Biochemist: Which surface does this nanobody cover on its target, the UPF0102 protein KC678_05415 from Candidatus Dojkabacteria bacterium?

The target: MDTRLQGGVFEYIACKYLQRKGYKLIQKNFYTKVGEIDLIFKDKDLTIFVEVKGLTKSFNNLLETVSKRKKKRLLATIYKWLLVNNKQDTFWRIDFLGIILKENKYIVTHIQNIDMNSI

The starting nanobody: QVQLQESGGGLVQAGDSLRLSCAASGRNISEFDMGWFRQAPGKEREFVAASPDDANSADSVKGRFTISRNNAKNTVYLQMNSLKPEDTAVYYCVALGVDLDEDEDENIVYIYWGQGTQVTVSS

Folding the sequences together gives this model.
């Protein structure tokens, strides 16, 4: 499976999936010098930072695709976003969306509220 | 199953306007999140715009391209204004269906693509 040709499609799928769940899109693709955030949503007063990953294998590898170093870079990028947007006092969480192409359909696995403190 | 057929592409001059159409058959477009992607030679497909919200457009085309729909004709449109040579690409209509009645942790998404219509913008 050629994940390079489907990169933008995976973000589109993730965005529409989350919108269908009732979340509101705040921002796509926030970059800093140390990292990036794929999608940023809100659910009422909750800010949700979303990492999207296209997977070629089974669900069992989802958590292993987020290395400890990447988790630290993501957190630093989140704190930068919160600072720039004056949202330090708001509730937030990190979600992971794994997207697997099987046959002719996409399977979306949504893991909510990833605990970054147990790195 | 939904079938999508794009039309309205062609060769135009920079600064021109062009309207693409995407006629759907088999199922109603109201069942799907409709959108447009494009692919320039040697590049990945990139997002252009998604219905039902006109504000949902890629930054590179914001203010110039507008998506709209006519449910009675089962058709989605892409109005492209102030065209630039960088807009040269094959434009694809897309229909996305989300099946949320699966497992809580896993949900199925279906994507249906049109065949594409070529837009070439000369300087």
């Amino acid at each position: 499976m050629d994940t390079r040709l489907q990169g933008g499609v995976f973000e589109y799928i993730a965005c529409k999936y989350l919108q269908r769940k009732g979340y509101k899109l705040i921002q796509k693709n926030f970059y800093t010098k140390v990292g990036e955030i794929d999608l940023i949503f809100k659910d009422k007063d909750l800010t949700i930072f979303v990492e999207v990953k296209g997977l070629t294998k089974s669900f069992n590898n989802l958590l292993e695709t987020v290395s400890k170093r990447k988790k630290k870079r993501l957190l630093a990028t989140i704190y930068k976003w919160l600072l720039v947007n004056n949202k330090q006092d708001t509730f937030w969480r990190i979600d992971f969306l794994g997207i697997i192409l099987k046959e002719n359909k996409y399977i979306v696995t949504h893991i909510q509220n990833i605990d970054m403190n147990s790195i | 199953q939904v079938q999508l057929q794009e039309s309205g592409g062609g060769l135009v001059q920079a600064g021109d306007s062009l309207r693409l159409s995407c006629a759907a058959s088999g199922r109603n477009i109201s069942e799907f999140d409709m959108g447009w992607f494009r692919q320039a030679p040697g590049k990945e497909r990139e997002f252009v715009a998604a219905s039902p919200d006109d504000a949902n457009s890629a930054d590179s085309v914001k203010g110039r391209f507008t998506i709209s729909r006519n449910n009675a004709k089962n058709t989605v449109y892409l109005q492209m204004n102030s065209l630039k040579p960088e807009d040269t690409a094959v434009y694809y209509c897309v229909a996305l269906g989300v099946d949320l009645d699966e497992d809580e942790d896993e949900n199925i998404v279906y994507i249906y693509w049109g065949q594409g219509t070529q837009v070439t913008v000369s300087s």

Structural biologist: It covers a helix bearing target Tyr12, Ile13, Lys16, Tyr17 and Arg20, and its CDR3 pairs with a neighboring strand around target Tyr106 to His110. Numbering is sequential along each chain, not an antibody scheme. All structures and binding outcomes here are computed, and none is measured.

Biochemist: That nanobody is our baseline. What happens with leucine 96 to phenylalanine, in CDR3?

Structural biologist: It is predicted to diminish binding sharply. Leu96 nestles among target Tyr12, Ile13 and Lys16, whereas with phenylalanine the binder cannot be placed reliably. The ring is probably too bulky.

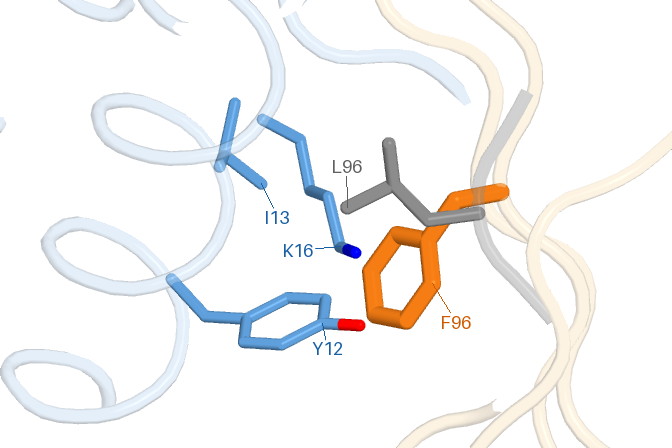
Leucine 96 to phenylalanine by target Tyr12, Ile13 and Lys16, with the old side chain gray, the new orange and the target blue. Throughout, dashed lines are the polar contacts of just the one model drawn; the text goes by what most predictions agree on, which may be fewer bonds.

Biochemist: And glycine 35 to serine in CDR1, with asparagine 56 to serine in CDR2?

Structural biologist: The pair is predicted to be neutral, so the baseline stays. Ser35 hydrogen-bonds to target Tyr12, which glycine only grazed, but binder Val94 loses that ring, perhaps cancelling the gain. Ser56 drops faint contacts with target Lys16 and Lys28.

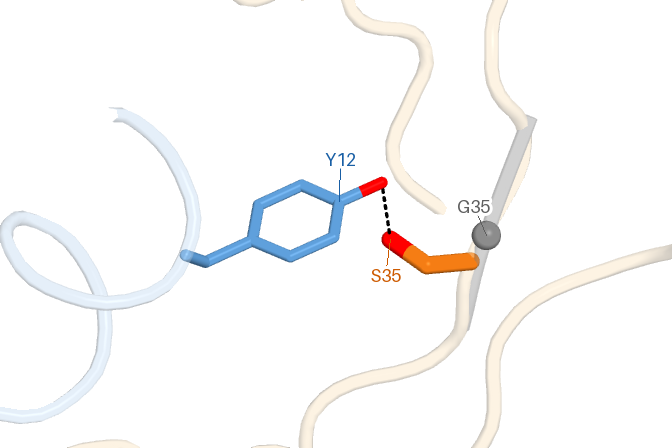
Glycine 35 to serine beside target Tyr12.

Biochemist: What about isoleucine 108 to phenylalanine, in CDR3?

Structural biologist: That is a poorer predicted binder. The ring keeps target Lys105 and adds target Ile107, but binder Asn107 loses its hydrogen bond to target Tyr17. The extra bulk may disturb the loop.

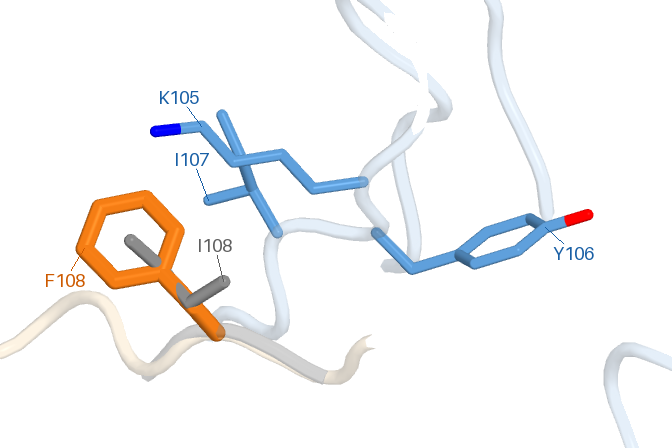
Isoleucine 108 to phenylalanine near target Lys105, Tyr106 and Ile107.

Biochemist: Alanine 50 to isoleucine in CDR2, with tyrosine 110 to phenylalanine in CDR3?

Structural biologist: They are predicted to be strongly deleterious. Ala50 skims target Tyr12 and Lys16, and Tyr110 rests against target Lys105. No dependable complex emerges afterward, so contacts cannot show which replacement is responsible.

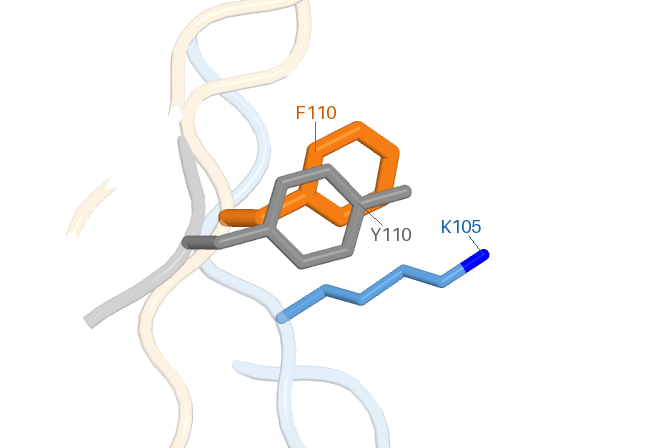
Tyrosine 110 to phenylalanine beside target Lys105.

Biochemist: How does isoleucine 111 to leucine fare, also in CDR3?

Structural biologist: It is predicted to boost binding and becomes the baseline. Both side chains touch target Ile13 and Tyr106, so the contacts leave the gain unexplained. Leucine branches farther from the backbone and may fit this hydrophobic spot more comfortably.

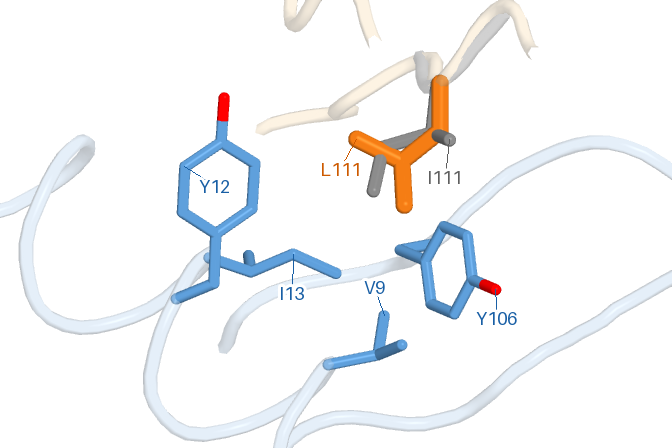
Isoleucine 111 to leucine among target Val9, Tyr12, Ile13 and Tyr106.

Biochemist: In CDR1, phenylalanine 32 to leucine with aspartate 33 to alanine?

Structural biologist: This is a much poorer predicted binder. Ala33 keeps the backbone hydrogen bond to target Tyr12 and contact with target Lys16, but cannot form aspartate's salt bridge to target Arg20. Leu32 loses a glancing contact with that arginine. The missing charge is the likelier cause, though it is not isolated.

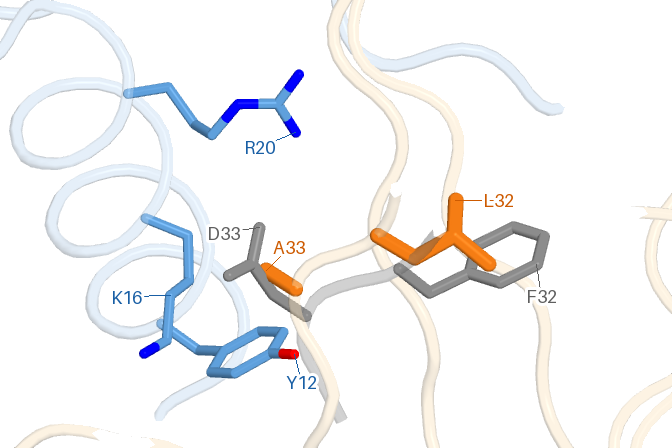
Aspartate 33 to alanine and phenylalanine 32 to leucine near target Tyr12, Lys16 and Arg20.

Biochemist: Back in CDR3, asparagine 107 to alanine with valine 109 to isoleucine?

Structural biologist: Together they are predicted to be beneficial, and both enter the baseline. Ala107 gives up the hydrogen bond to target Tyr17 but still touches it, Ile109 keeps target Ile13 and Val108, and both retain their backbone pairing with the strand. The loop seems to settle differently: binder Glu104 gains a backbone hydrogen bond to target Tyr17, while binder Asp105 gains a salt bridge to target Lys21 and a hydrogen bond to target Gln112.

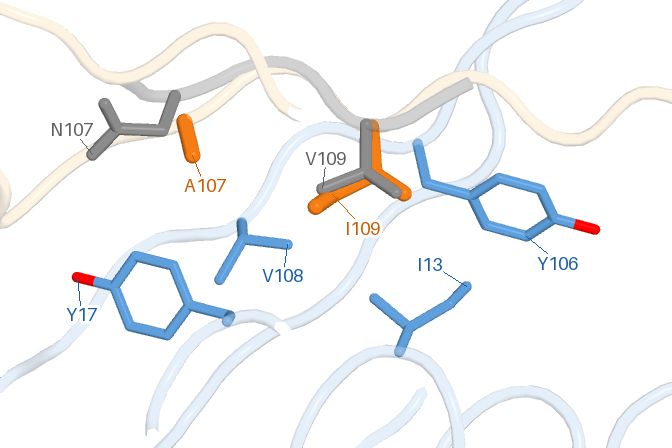
Valine 109 to isoleucine and asparagine 107 to alanine by target Ile13, Tyr17, Tyr106 and Val108.

Biochemist: On that baseline, leucine 96 to phenylalanine with glutamate 104 to glycine?

Structural biologist: The combination is predicted to diminish binding greatly. Gly104 preserves the backbone hydrogen bonds to target Tyr17 and Lys21. Phe96, however, loses target Ile13, and binder Val94 loses target Tyr12. Given the first round, I suspect the ring.

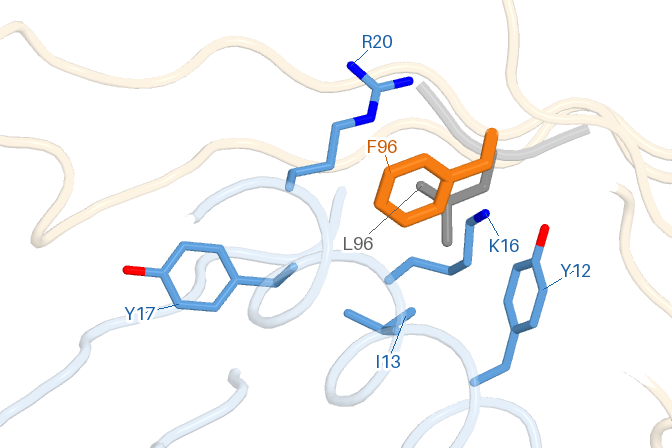
Leucine 96 to phenylalanine near target Tyr12, Ile13 and Lys16.

Biochemist: What of leucine 100 to phenylalanine and glutamate 106 to arginine, both in CDR3?

Structural biologist: That gives a better predicted binder, our new baseline. Leu100 touched target Tyr17, while Phe100 also spans target Arg20 and Lys21, whose long side chains can lie against a flat ring. Arg106, like the glutamate, only brushes the target. The contacts point to phenylalanine, but the two are not separated.

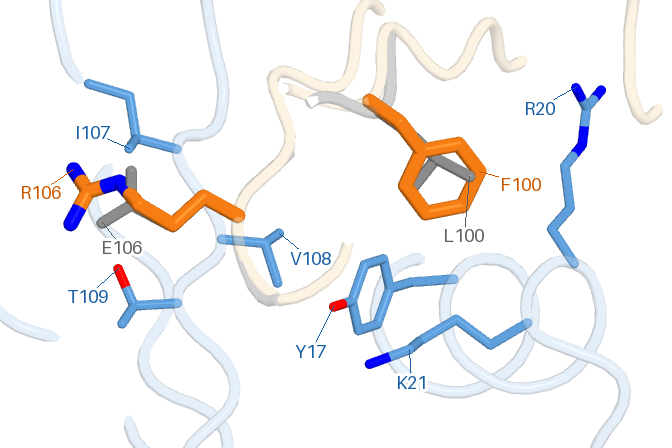
Leucine 100 to phenylalanine and glutamate 106 to arginine near target Tyr17, Arg20, Lys21 and Ile107 to Thr109.

Biochemist: Methionine 34 to serine in CDR1, with glutamate 104 to glutamine?

Structural biologist: Predicted binding is essentially unchanged, and neither is kept. Position 34 hardly reaches target Tyr12 either way. Gln104 keeps the backbone hydrogen bond to target Tyr17 and adds one to target Lys21, while binder Asp33 loses its bond to target Tyr12.

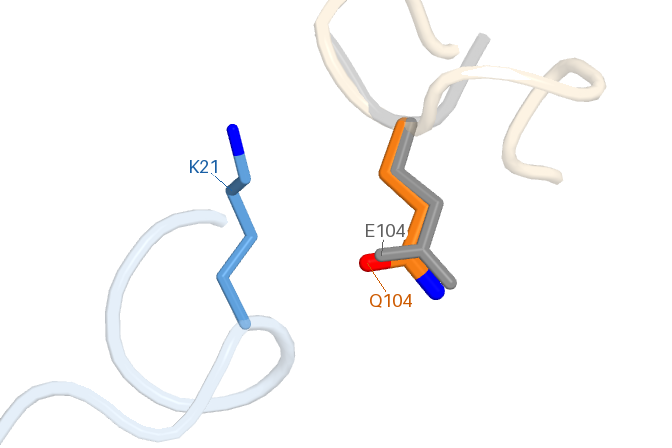
Glutamate 104 to glutamine beside target Lys21.

Biochemist: Suppose we combine asparagine 56 to tyrosine with leucine 96 to phenylalanine?

Structural biologist: That is predicted to be deleterious. The binder shifts, with Tyr56 leaving the fringe of the site to meet target Tyr12 and Cys15. Phe96 loses target Ile13 and Lys16, and binder Asp33 trades its salt bridge from target Arg20 to Lys16. Again the ring at 96 seems to fit badly.

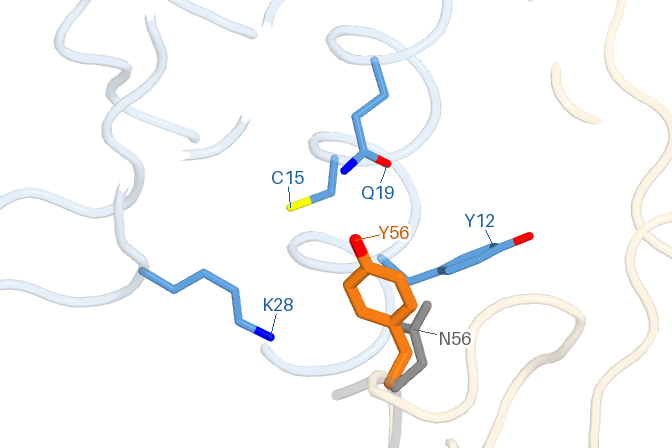
Asparagine 56 to tyrosine near target Tyr12, Cys15, Gln19 and Lys28, with the old binder laid onto the new pose.

Biochemist: And valine 98 to isoleucine, in CDR3?

Structural biologist: It is predicted to be neutral, leaving the baseline in place. Valine just reaches target Arg20, whereas isoleucine lies against both that residue and target Tyr17. Binder Asp105 loses some contact with target His110, which may offset this.

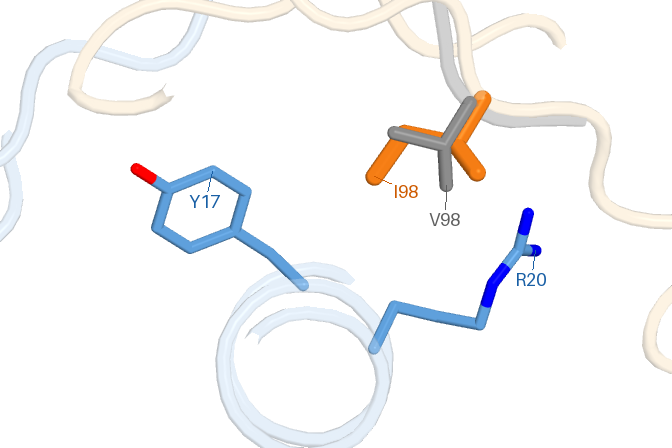
Valine 98 to isoleucine by target Tyr17 and Arg20.

Biochemist: Glutamate 31 to aspartate in CDR1, with valine 98 to tryptophan?

Structural biologist: The result is a poorer predicted binder. Asp31 loses a marginal contact with target Arg20. Trp98 covers target Tyr17 and Arg20, but binder Phe100 loses both, along with target Lys21. The rings apparently compete for one patch.

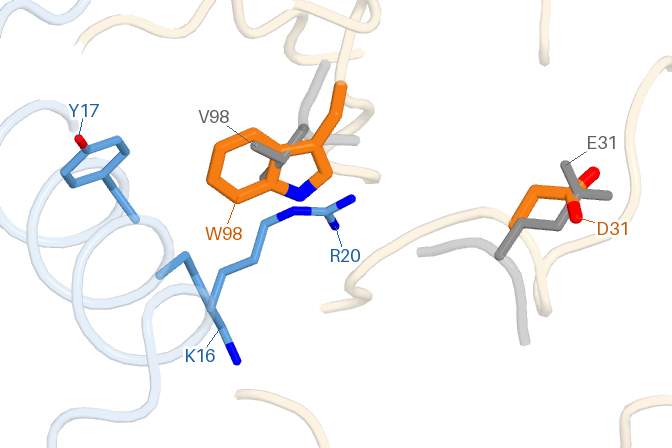
Valine 98 to tryptophan and glutamate 31 to aspartate, with target Lys16, Tyr17 and Arg20.

Biochemist: What does valine 98 to tryptophan do alone?

Structural biologist: It is predicted to diminish binding by itself. Trp98 reaches target Lys16, Tyr17 and Arg20, but binder Phe100 loses target Tyr17 and Lys21, and binder Asp33 loses its salt bridge to target Arg20. Its new contacts seem to displace more useful ones.

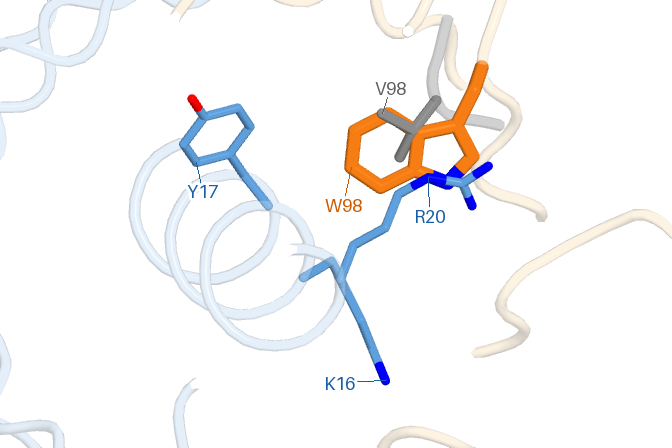
Valine 98 to tryptophan against target Lys16, Tyr17 and Arg20.

Biochemist: And asparagine 56 to tyrosine alone?

Structural biologist: That is predicted to be neutral and is not kept. Tyrosine turns light contacts into fuller ones with target Cys15, Leu25 and Lys28, to no evident benefit. This further implicates binder Phe96 in their earlier pairing.

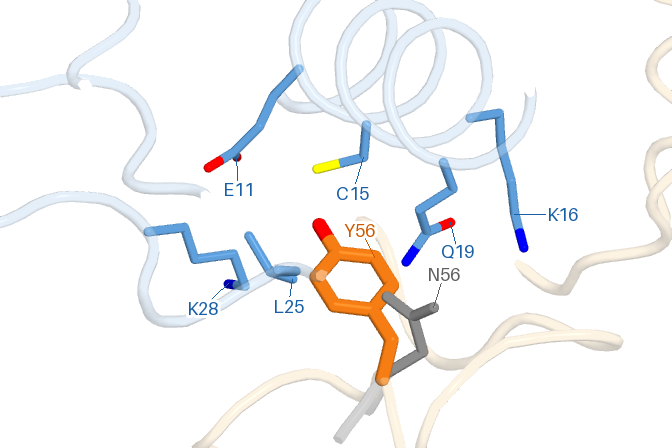
Asparagine 56 to tyrosine near target Cys15, Gln19, Leu25 and Lys28.

Biochemist: Glutamate 31 to aspartate alone?

Structural biologist: It makes no real difference to predicted binding, so the baseline holds. Either acid only grazes target Arg20, which supports blaming binder Trp98 for the loss when they were paired.

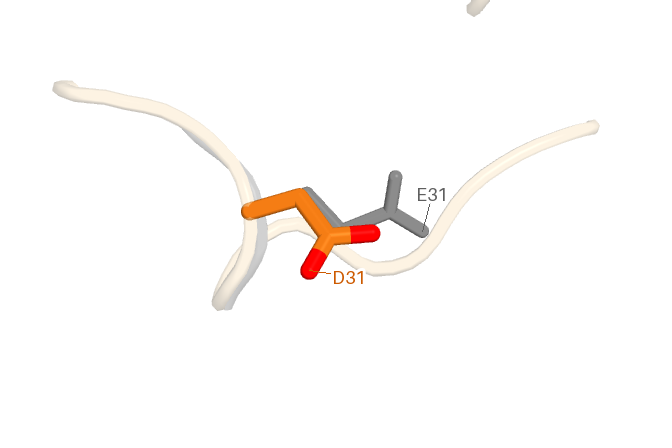
Glutamate 31 to aspartate, with no target residue close enough to draw.

Biochemist: Alanine 55 to proline in CDR2, with tyrosine 110 to tryptophan?

Structural biologist: These are predicted to be neutral and are left out. Pro55 makes a new contact with target Leu25, and binder Asp54 gains a salt bridge to target Lys16, without apparent reward. Trp110 leans on target Lys105 as tyrosine did.

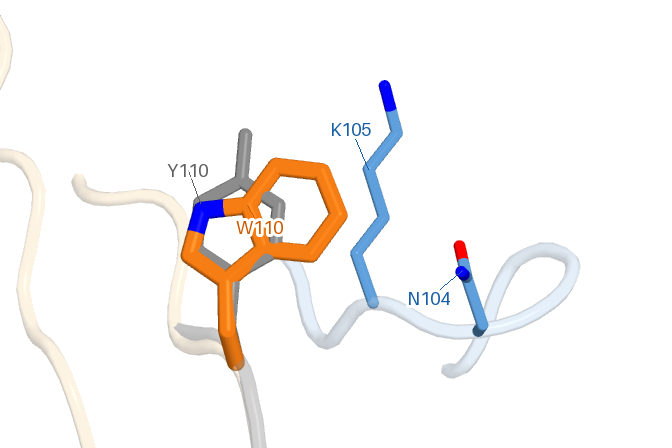
Tyrosine 110 to tryptophan beside target Asn104 and Lys105.

Biochemist: How about asparagine 56 to arginine with leucine 111 to phenylalanine?

Structural biologist: They are predicted to be highly deleterious. Arg56 finds no lasting partner. Phe111 keeps target Tyr106 but exchanges target Ile13 for Val9 and Tyr12, and binder Asp33 loses its backbone hydrogen bond to target Tyr12. The ring may be too large, although arginine could also be repelled by nearby target lysines.

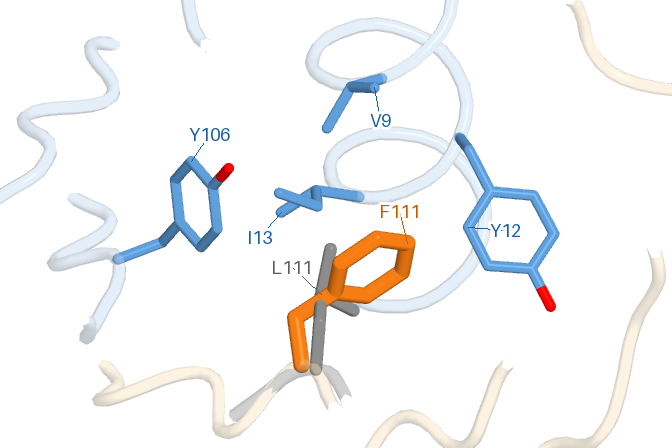
Leucine 111 to phenylalanine among target Val9, Tyr12, Ile13 and Tyr106.

Biochemist: Which design comes out best overall?

Structural biologist: The one carrying Phe100, Arg106, Ala107, Ile109 and Leu111, all in CDR3. It is a far better predicted binder than the start, with a confidently modelled interface.

Its sequence: QVQLQESGGGLVQAGDSLRLSCAASGRNISEFDMGWFRQAPGKEREFVAASPDDANSADSVKGRFTISRNNAKNTVYLQMNSLKPEDTAVYYCVALGVDFDEDEDRAIIYLYWGQGTQVTVSS

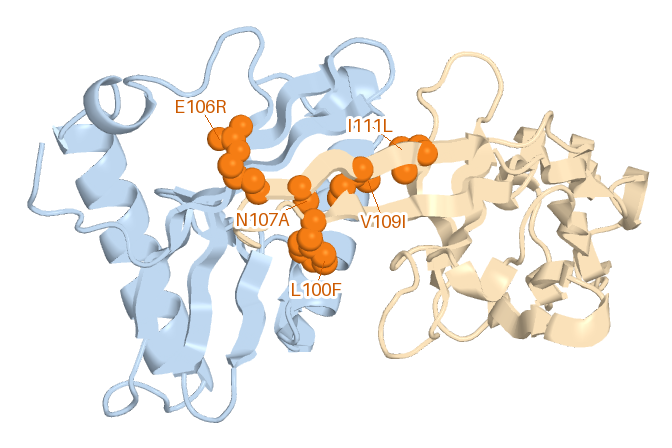
The whole final complex, target pale blue and binder pale orange, with side chains that differ from the start as orange spheres.

Biochemist: So what does this target want from a binder?

Structural biologist: The predictions favor aliphatic side chains around target Ile13: binder Leu96, Ile109 and Leu111. Binder Phe37, Phe47 and Val94 surround target Tyr12, and binder Trp113 covers target Val9. Along the helix, they favor an acid at binder 33 facing target Arg20 and an aromatic ring at binder 100 across target Tyr17, Arg20 and Lys21, though both were changed only in pairs. Binder Asp105, Ala107 and Ile109 pair with the strand through their backbones, and Asp105 also meets the charge of target Lys21.

They disfavor phenylalanine at binder 96 and 108, possibly also at 111, and tryptophan at 98. Extra contacts from binder 55 and 56 bring no predicted gain, and a larger side chain appears worthwhile only where it leaves its neighbors' contacts intact.